Researcher: The target is a helix-turn-helix protein from Leucobacter: MLLVRQEIGDVLRDFRLQKGRTLRQVAGDASVALGYLSEVERGQKEASSEILAAVADALDTPLSVILGEVSERLAIVEGLSLPMPSRVPDTVPVELVSGYGSELVTR

The starting antibody Fv, numbered sequentially along each chain, is: VH: EVQLVESGGGLVQPGGSLRLSCAASGYDITYYAMNWVRQAPGKGLEWMGWILASDDSAIYADSVKGRFTFSLDTSKSTAYLQMNSLRAEDTAVYYCARRLISLRSPYWGQGTLVTVSS VL: DIQMTQSPSSLSASVGDRVTITCKASQNIDDELAWYQQKPGKAPKALIYSASRLASGVPYRFSGSGSGTDFTLTISSLQPEDFATYYCQQLDINTSTFGQGTKVEIK

Computed backbone of the complex, before any changes:
Amino acid sequence: MLLVRQEIGDVLRDFRLQKGRTLRQVAGDASVALGYLSEVERGQKEASSEILAAVADALDTPLSVILGEVSERLAIVEGLSLPMPSRVPDTVPVELVSGYGSELVTR
Amino acid sequence: EVQLVESGGGLVQPGGSLRLSCAASGYDITYYAMNWVRQAPGKGLEWMGWILASDDSAIYADSVKGRFTFSLDTSKSTAYLQMNSLRAEDTAVYYCARRLISLRSPYWGQGTLVTVSS
Amino acid sequence: DIQMTQSPSSLSASVGDRVTITCKASQNIDDELAWYQQKPGKAPKALIYSASRLASGVPYRFSGSGSGTDFTLTISSLQPEDFATYYCQQLDINTSTFGQGTKVEIK
């Protein structure tokens, strides 16, 4: 999925930058080619599960934390985790539905 | 769901001390940097620094270095801001924020007001 | 340390106007710049990251451009809900700096 690999790439880049690491440092520690990791971060390549695990280790971050962040970002795009704090079992606030609908229409 | 709630703000005299808390829920605070940002009344945002538990590292802005200390208690999922030698110019709303550079879904607390006056 | 200079410090505009806010960095920061919106009494809300990428849930009338030292936030057609103060933030590995803010007032 293009959307999924873009989110994975963004998350890996964000954790790398949070740690103050260069792309070269992480690629070296994960034993992956610098250009390959660059393409993964930009969402141009799908990383295998083995590569994701190696990069997570290089970032001293559990893969479950990395994938959890990816999942959280996808949920927002999918409309599952919204800025409204309320759990409303029977209805969705009209304001929330209209906001997404209007935004998409005005694009 | 990720939530951040600041508490511990209030009125304090110049030279005094205060400890702010930032209770985090919905994620493991070990692996995300916790940022502190303040905003004086009618002024802009001022980044104060950040702390990251997994690296045992903290970075402080020059304006607060030496007077303020960040800490974490990961077992309570809580970040702390210890403020010492407070001055009138430290009067502000203090926010904690979970930082990742992409900021597509940043989480900010609601803020807690600290007023430093005689 | 990197200085971020926003202009203008304030502006007045009518609903439907195109609004442009600029941010200048004292040195090259590539694309590592974010834009925020803050309404009175509220925490800041992210609008743009990586200079030009729209944050999730942000209307498409918001756009960012620039790289290096000169950056622009554009609101293509100002809406009543866009009354707010806007900040740029430089996102460096070791330090971070906000611009001084631009207050947008509805005429």

Modeller: All structures and binding outcomes here are computed predictions, not measurements.

Researcher: The first candidate puts serine in place of both heavy Tyr31 and light Arg53. What happens?

Modeller: Tyr31 rests against target Thr61, Pro62 and Val65, while Arg53 forms a salt bridge with target Asp10. Predicted affinity falls. Heavy Ser31 keeps Val65 and a backbone hydrogen bond to target Gln18, but light Ser53 has no lasting partner. Lost packing and charge pairing may both matter.

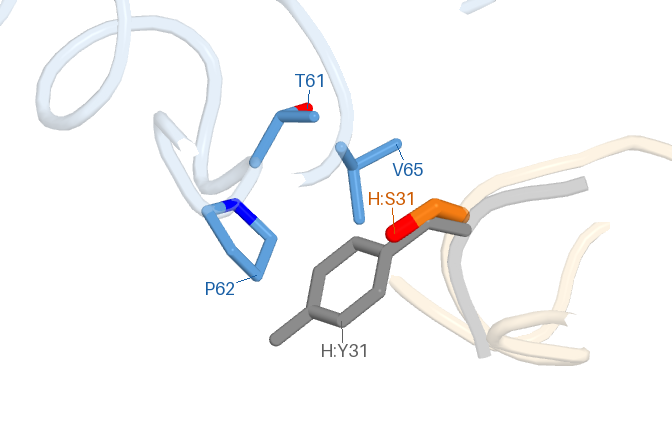
Serine in place of heavy Tyr31, overlaid near target Thr61, Pro62 and Val65, with the old side chain gray, the new orange and the target blue. In every panel, a dashed line is a polar contact in that particular model; the discussion ignores those that don't recur across predictions.

Researcher: What about histidine in place of heavy Tyr31, with aspartate in place of light Ile93?

Modeller: Tyr31 covers that same patch, and Ile93 touches target Gly20. Predicted affinity falls sharply. No reliable pose emerges, so contacts cannot explain why.

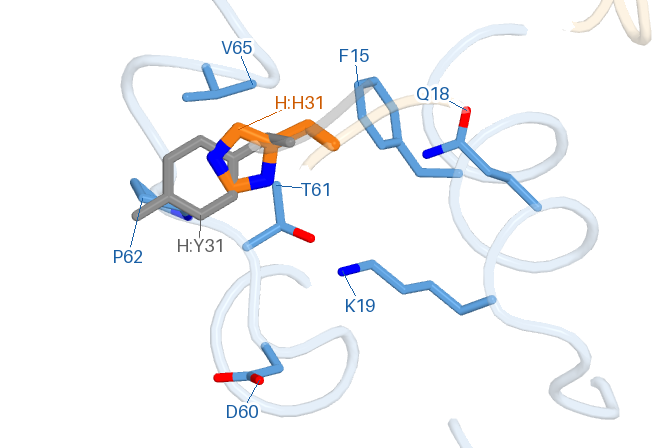
Histidine in place of heavy Tyr31, near target Thr61, Pro62 and Val65.

Researcher: And asparagine in place of heavy Tyr32, with aspartate in place of heavy Ser54?

Modeller: Tyr32 lies against target Phe15 and Glu69, hydrogen-bonding to the latter; Ser54 bonds to target Lys19. The pair is predicted to weaken binding greatly, leaving no trustworthy structure to interpret.

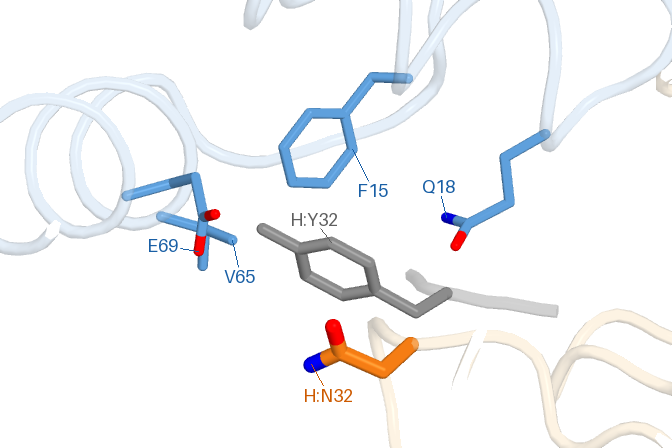
Asparagine in place of heavy Tyr32, near target Phe15 and Glu69.

Researcher: Alanine in place of heavy Leu52, and leucine in place of heavy Ile101?

Modeller: Leu52 presses on target Gln18, and Ile101 grazes target Asp14 and Leu17. Predicted affinity falls. Neither replacement holds a contact, and heavy Asp55 loses its salt bridge to target Lys19 as the antibody shifts. Alanine is probably too short to reach Gln18.

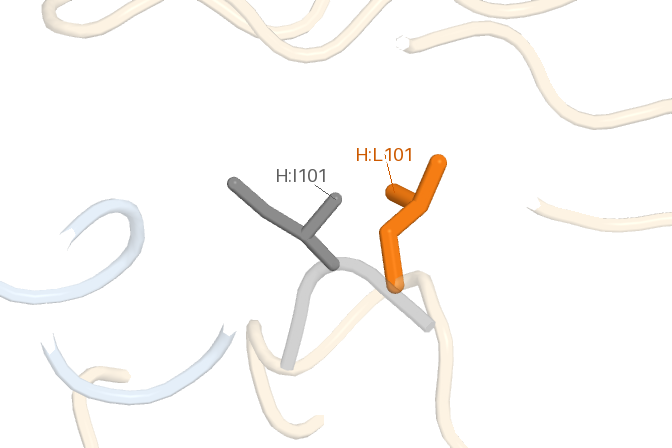
Leucine in place of heavy Ile101, overlaid, with no target residue near enough to draw.

Researcher: How about glutamine in place of heavy Pro106, and tyrosine in place of light Ile93?

Modeller: Pro106 has no regular target partner, while Ile93 meets target Gly20. Predicted affinity rises, and both mutations enter the working design. Tyr93 still meets Gly20 and Gln106 makes no stable contact, so the contacts leave the gain unexplained.

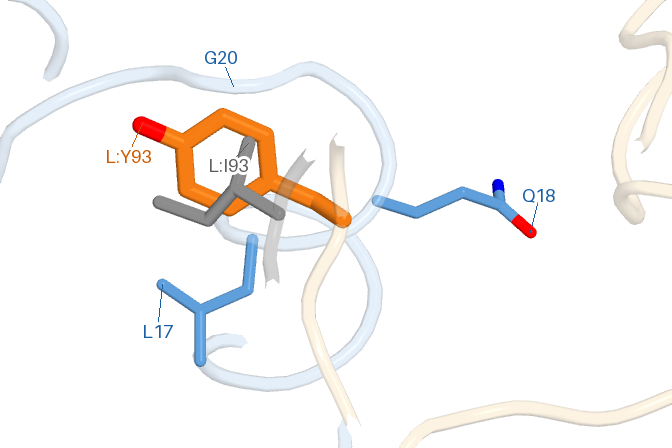
Tyrosine in place of light Ile93, overlaid near target Leu17, Gln18 and Gly20.

Researcher: Asparagine in place of heavy Tyr31, with glycine in place of heavy Tyr107?

Modeller: Tyr31 covers the patch around target Pro62; Tyr107 touches and hydrogen-bonds to target Glu72. Against the new working design, predicted affinity falls steeply. The pose is uncertain, but removing two rings plausibly costs considerable packing.

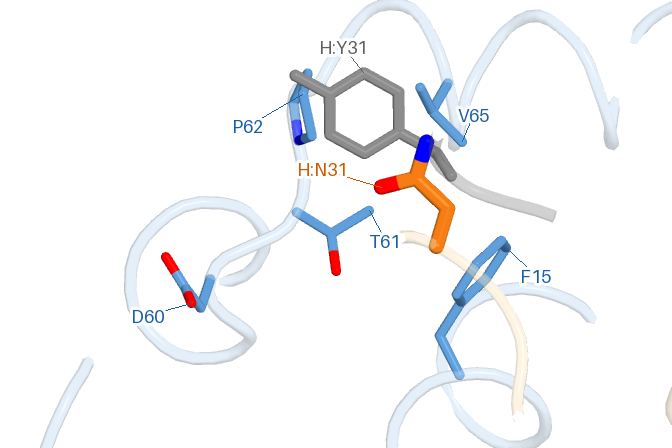
Asparagine in place of heavy Tyr31, near target Thr61, Pro62 and Val65.

Researcher: What of histidine in place of heavy Tyr32, and asparagine in place of heavy Asp55?

Modeller: Tyr32 contacts target Phe15 and Glu69, and Asp55 pairs with target Lys19. This candidate is predicted to weaken binding greatly. His32 keeps Phe15 but loses Glu69, perhaps because it cannot reach as far as tyrosine's hydroxyl. Neutral Asn55 only brushes Lys19, which may also contribute.

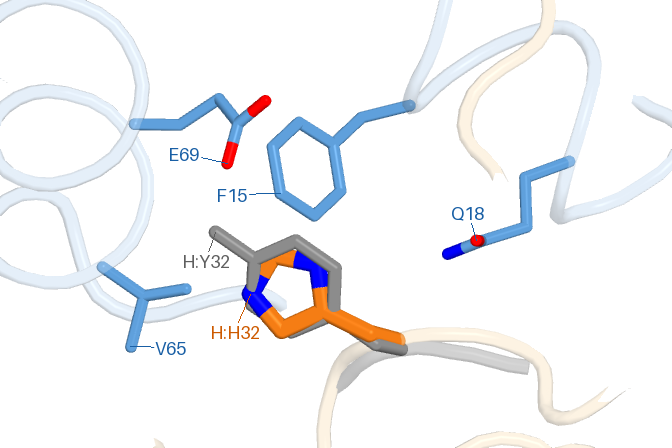
Histidine in place of heavy Tyr32, near target Phe15 and Glu69.

Researcher: Leucine in place of heavy Ala33, plus tyrosine in place of heavy Ile101?

Modeller: Ala33 touches target Gln18 and bonds to it through the backbone; Ile101 now rests on target Leu17. These mutations are predicted to strengthen binding, and both join the working design. Leu33 only grazes Gln18, but Tyr101 spans Leu17 and Gln18. Its broad ring may cover this helix better, though neither mutation is tested alone.

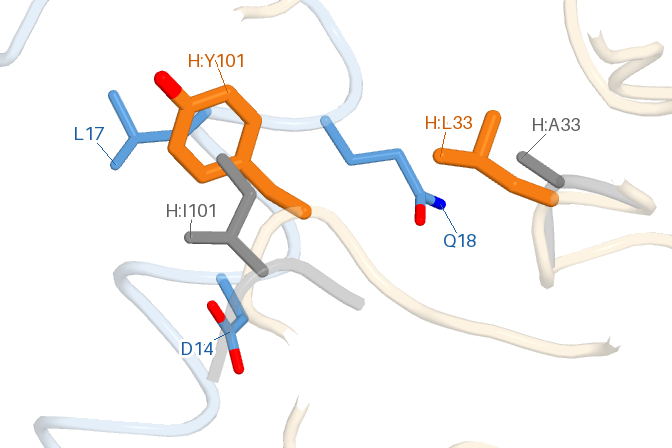
Tyrosine in place of heavy Ile101 and leucine in place of heavy Ala33, overlaid near target Asp14, Leu17 and Gln18.

Researcher: And arginine in place of heavy Tyr32, with isoleucine in place of heavy Ser102?

Modeller: Tyr32 hydrogen-bonds to target Glu69, and Ser102 holds target Asp14 through both backbone and hydroxyl. Predicted affinity falls a long way, with no dependable pose. Isoleucine has no hydroxyl to offer a carboxylate, and arginine's charge may not compensate for a missing ring.

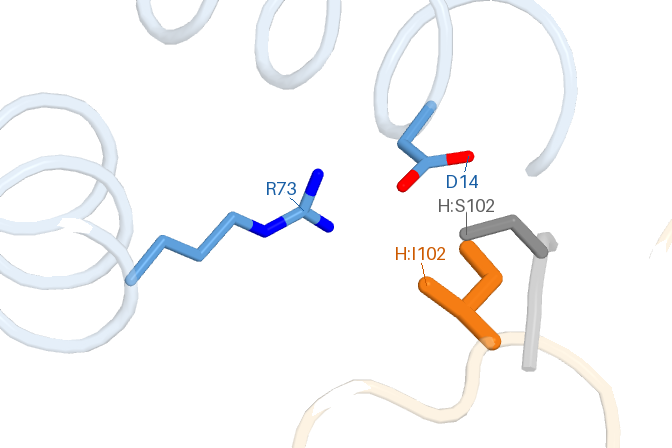
Isoleucine in place of heavy Ser102, laid onto the earlier pose near target Asp14 and Arg73.

Researcher: Suppose isoleucine in place of heavy Ser102 comes with serine in place of heavy Tyr31?

Modeller: The original residues engage target Asp14 and the Pro62 patch, respectively. Predicted affinity again falls sharply, and the pose is unresolved. Each mutation has appeared in another losing candidate, so either could be responsible.

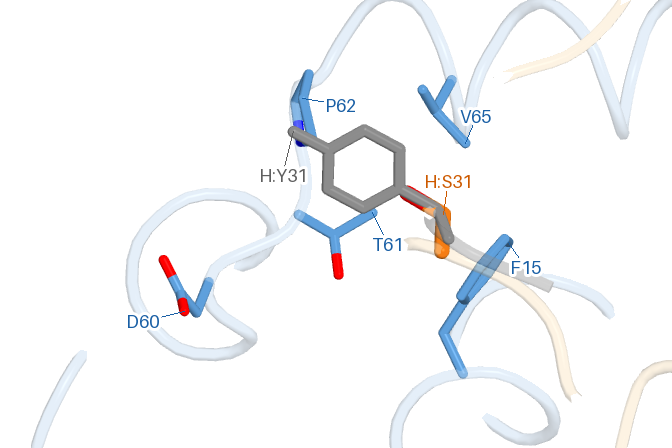
Serine in place of heavy Tyr31, near target Thr61, Pro62 and Val65.

Researcher: Glycine in place of heavy Tyr31, and valine in place of light Tyr93?

Modeller: Those tyrosines lie on the target's Pro62 patch and Gly20, respectively. The combination is predicted to weaken binding severely. No reliable arrangement appears; the smaller residues may simply cover too little surface.

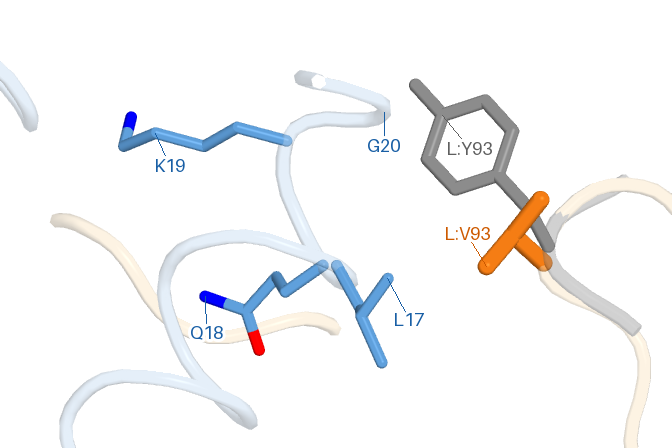
Valine in place of light Tyr93, laid onto the earlier pose near target Gln18, Lys19 and Gly20.

Researcher: What about aspartate in place of heavy Arg104, with proline in place of heavy Gln106?

Modeller: Arg104 bridges to target Glu7 and Asp10, although it sits near the like charge of target Arg73. Gln106 has no lasting partner. Predicted affinity falls. Asp104 pairs with Arg73 but approaches target Asp14, while Pro106 holds no contact. Trading two salt bridges for one is a likely cost, and proline may also alter the loop.

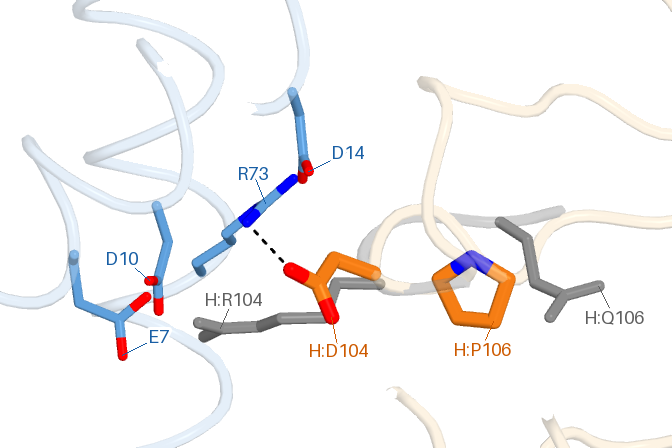
Aspartate in place of heavy Arg104 and proline in place of heavy Gln106, with target Glu7, Asp10, Asp14 and Arg73.

Researcher: Glutamate in place of heavy Leu33, and arginine in place of heavy Ser102?

Modeller: Leu33 skims target Gln18, while Ser102 hydrogen-bonds to target Asp14. Predicted affinity falls markedly. Glu33 settles against Gln18, but Arg102 loses the Asp14 bonds and lies near target Arg13. Lost bonding and charge repulsion probably contribute.

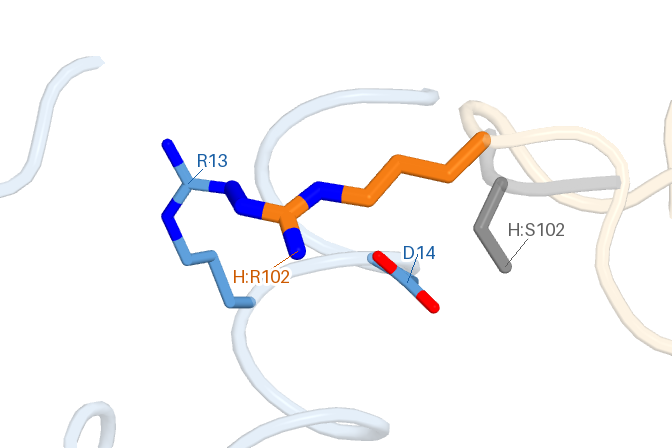
Arginine in place of heavy Ser102, overlaid near target Arg13 and Asp14.

Researcher: Isoleucine in place of heavy Leu52, with glutamine in place of heavy Tyr107?

Modeller: Leu52 leans on target Gln18, and Tyr107 holds target Glu72. This pair is predicted to weaken binding greatly. Without a credible pose, the cause stays open between altered branching and the lost ring.

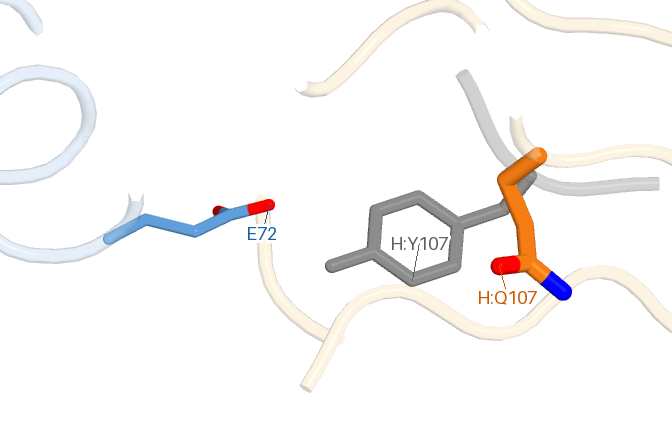
Glutamine in place of heavy Tyr107, laid onto the earlier pose beside target Glu72.

Researcher: How about asparagine in place of heavy Ser54, and threonine in place of heavy Ala58?

Modeller: Ser54 hydrogen-bonds to target Lys19; Ala58 has no consistent contact. Predicted affinity rises, so the working design takes both. Asn54 keeps Lys19 and adds a bond to the backbone of target Asp60, although heavy Asp55 loses its salt bridge. The longer amide plausibly helps, but Thr58, still without a partner, could act indirectly.

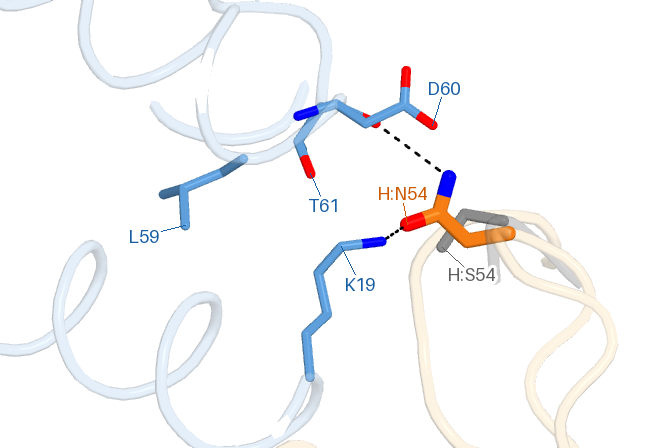
Asparagine in place of heavy Ser54, overlaid near target Lys19 and Asp60.

Researcher: Phenylalanine in place of heavy Leu100, with methionine in place of light Tyr93?

Modeller: Leu100 sits among target Asp14, Phe15 and Glu69, and Tyr93 now covers target Gln18, Lys19 and Gly20. Predicted affinity is essentially unchanged, and the working design stays. Phe100 adds Gln18, while Met93 retains only Gln18, so gains and losses may cancel.

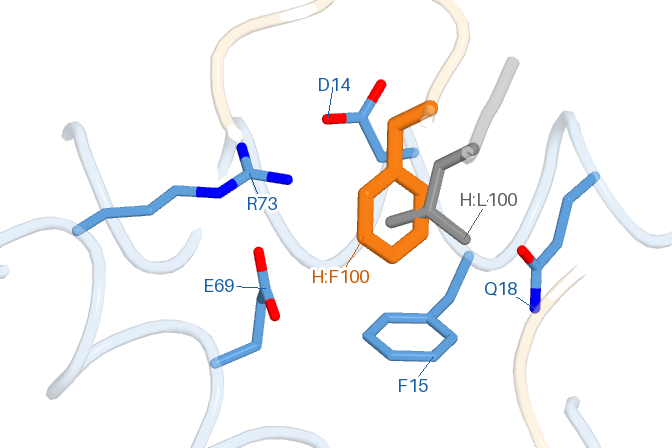
Phenylalanine in place of heavy Leu100, overlaid near target Asp14, Phe15, Gln18 and Glu69.

Researcher: Where does that leave the working design?

Modeller: The best overall carries heavy Leu33, Asn54, Thr58, Tyr101 and Gln106, plus light Tyr93. Its predicted affinity is far above the start's, and its interface is confidently modelled. Its sequence is: VH: EVQLVESGGGLVQPGGSLRLSCAASGYDITYYLMNWVRQAPGKGLEWMGWILANDDSTIYADSVKGRFTFSLDTSKSTAYLQMNSLRAEDTAVYYCARRLYSLRSQYWGQGTLVTVSS VL: DIQMTQSPSSLSASVGDRVTITCKASQNIDDELAWYQQKPGKAPKALIYSASRLASGVPYRFSGSGSGTDFTLTISSLQPEDFATYYCQQLDYNTSTFGQGTKVEIK

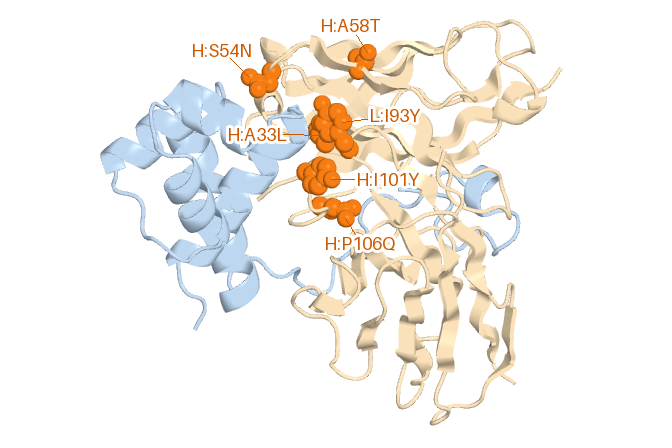
The final complex, with the target pale blue, the antibody pale orange and mutated side chains as orange spheres.

Researcher: What does this target want from a binder?

Modeller: The predictions favor hydrogen-bond donors and well-placed positive charges along its acidic helices. On the heavy chain, that means Tyr32 at target Glu69, Tyr107 at target Glu72, Arg98 bridging both, a small Ser102 at target Asp14, and Arg104 at target Glu7 and Asp10.

They also favor broad rings: heavy Tyr31 over target Thr61, Pro62 and Val65, with heavy Tyr101 and light Tyr93 around target Gln18. An amide suits heavy position 54, between target Lys19 and Asp60, and heavy position 100 appears to accept leucine or phenylalanine.

They disfavor replacing heavy Tyr31, Tyr32, Leu52 or Tyr107, enlarging heavy Ser102, or reversing heavy Arg104's charge. Since every candidate pairs mutations, each single-position preference remains an inference.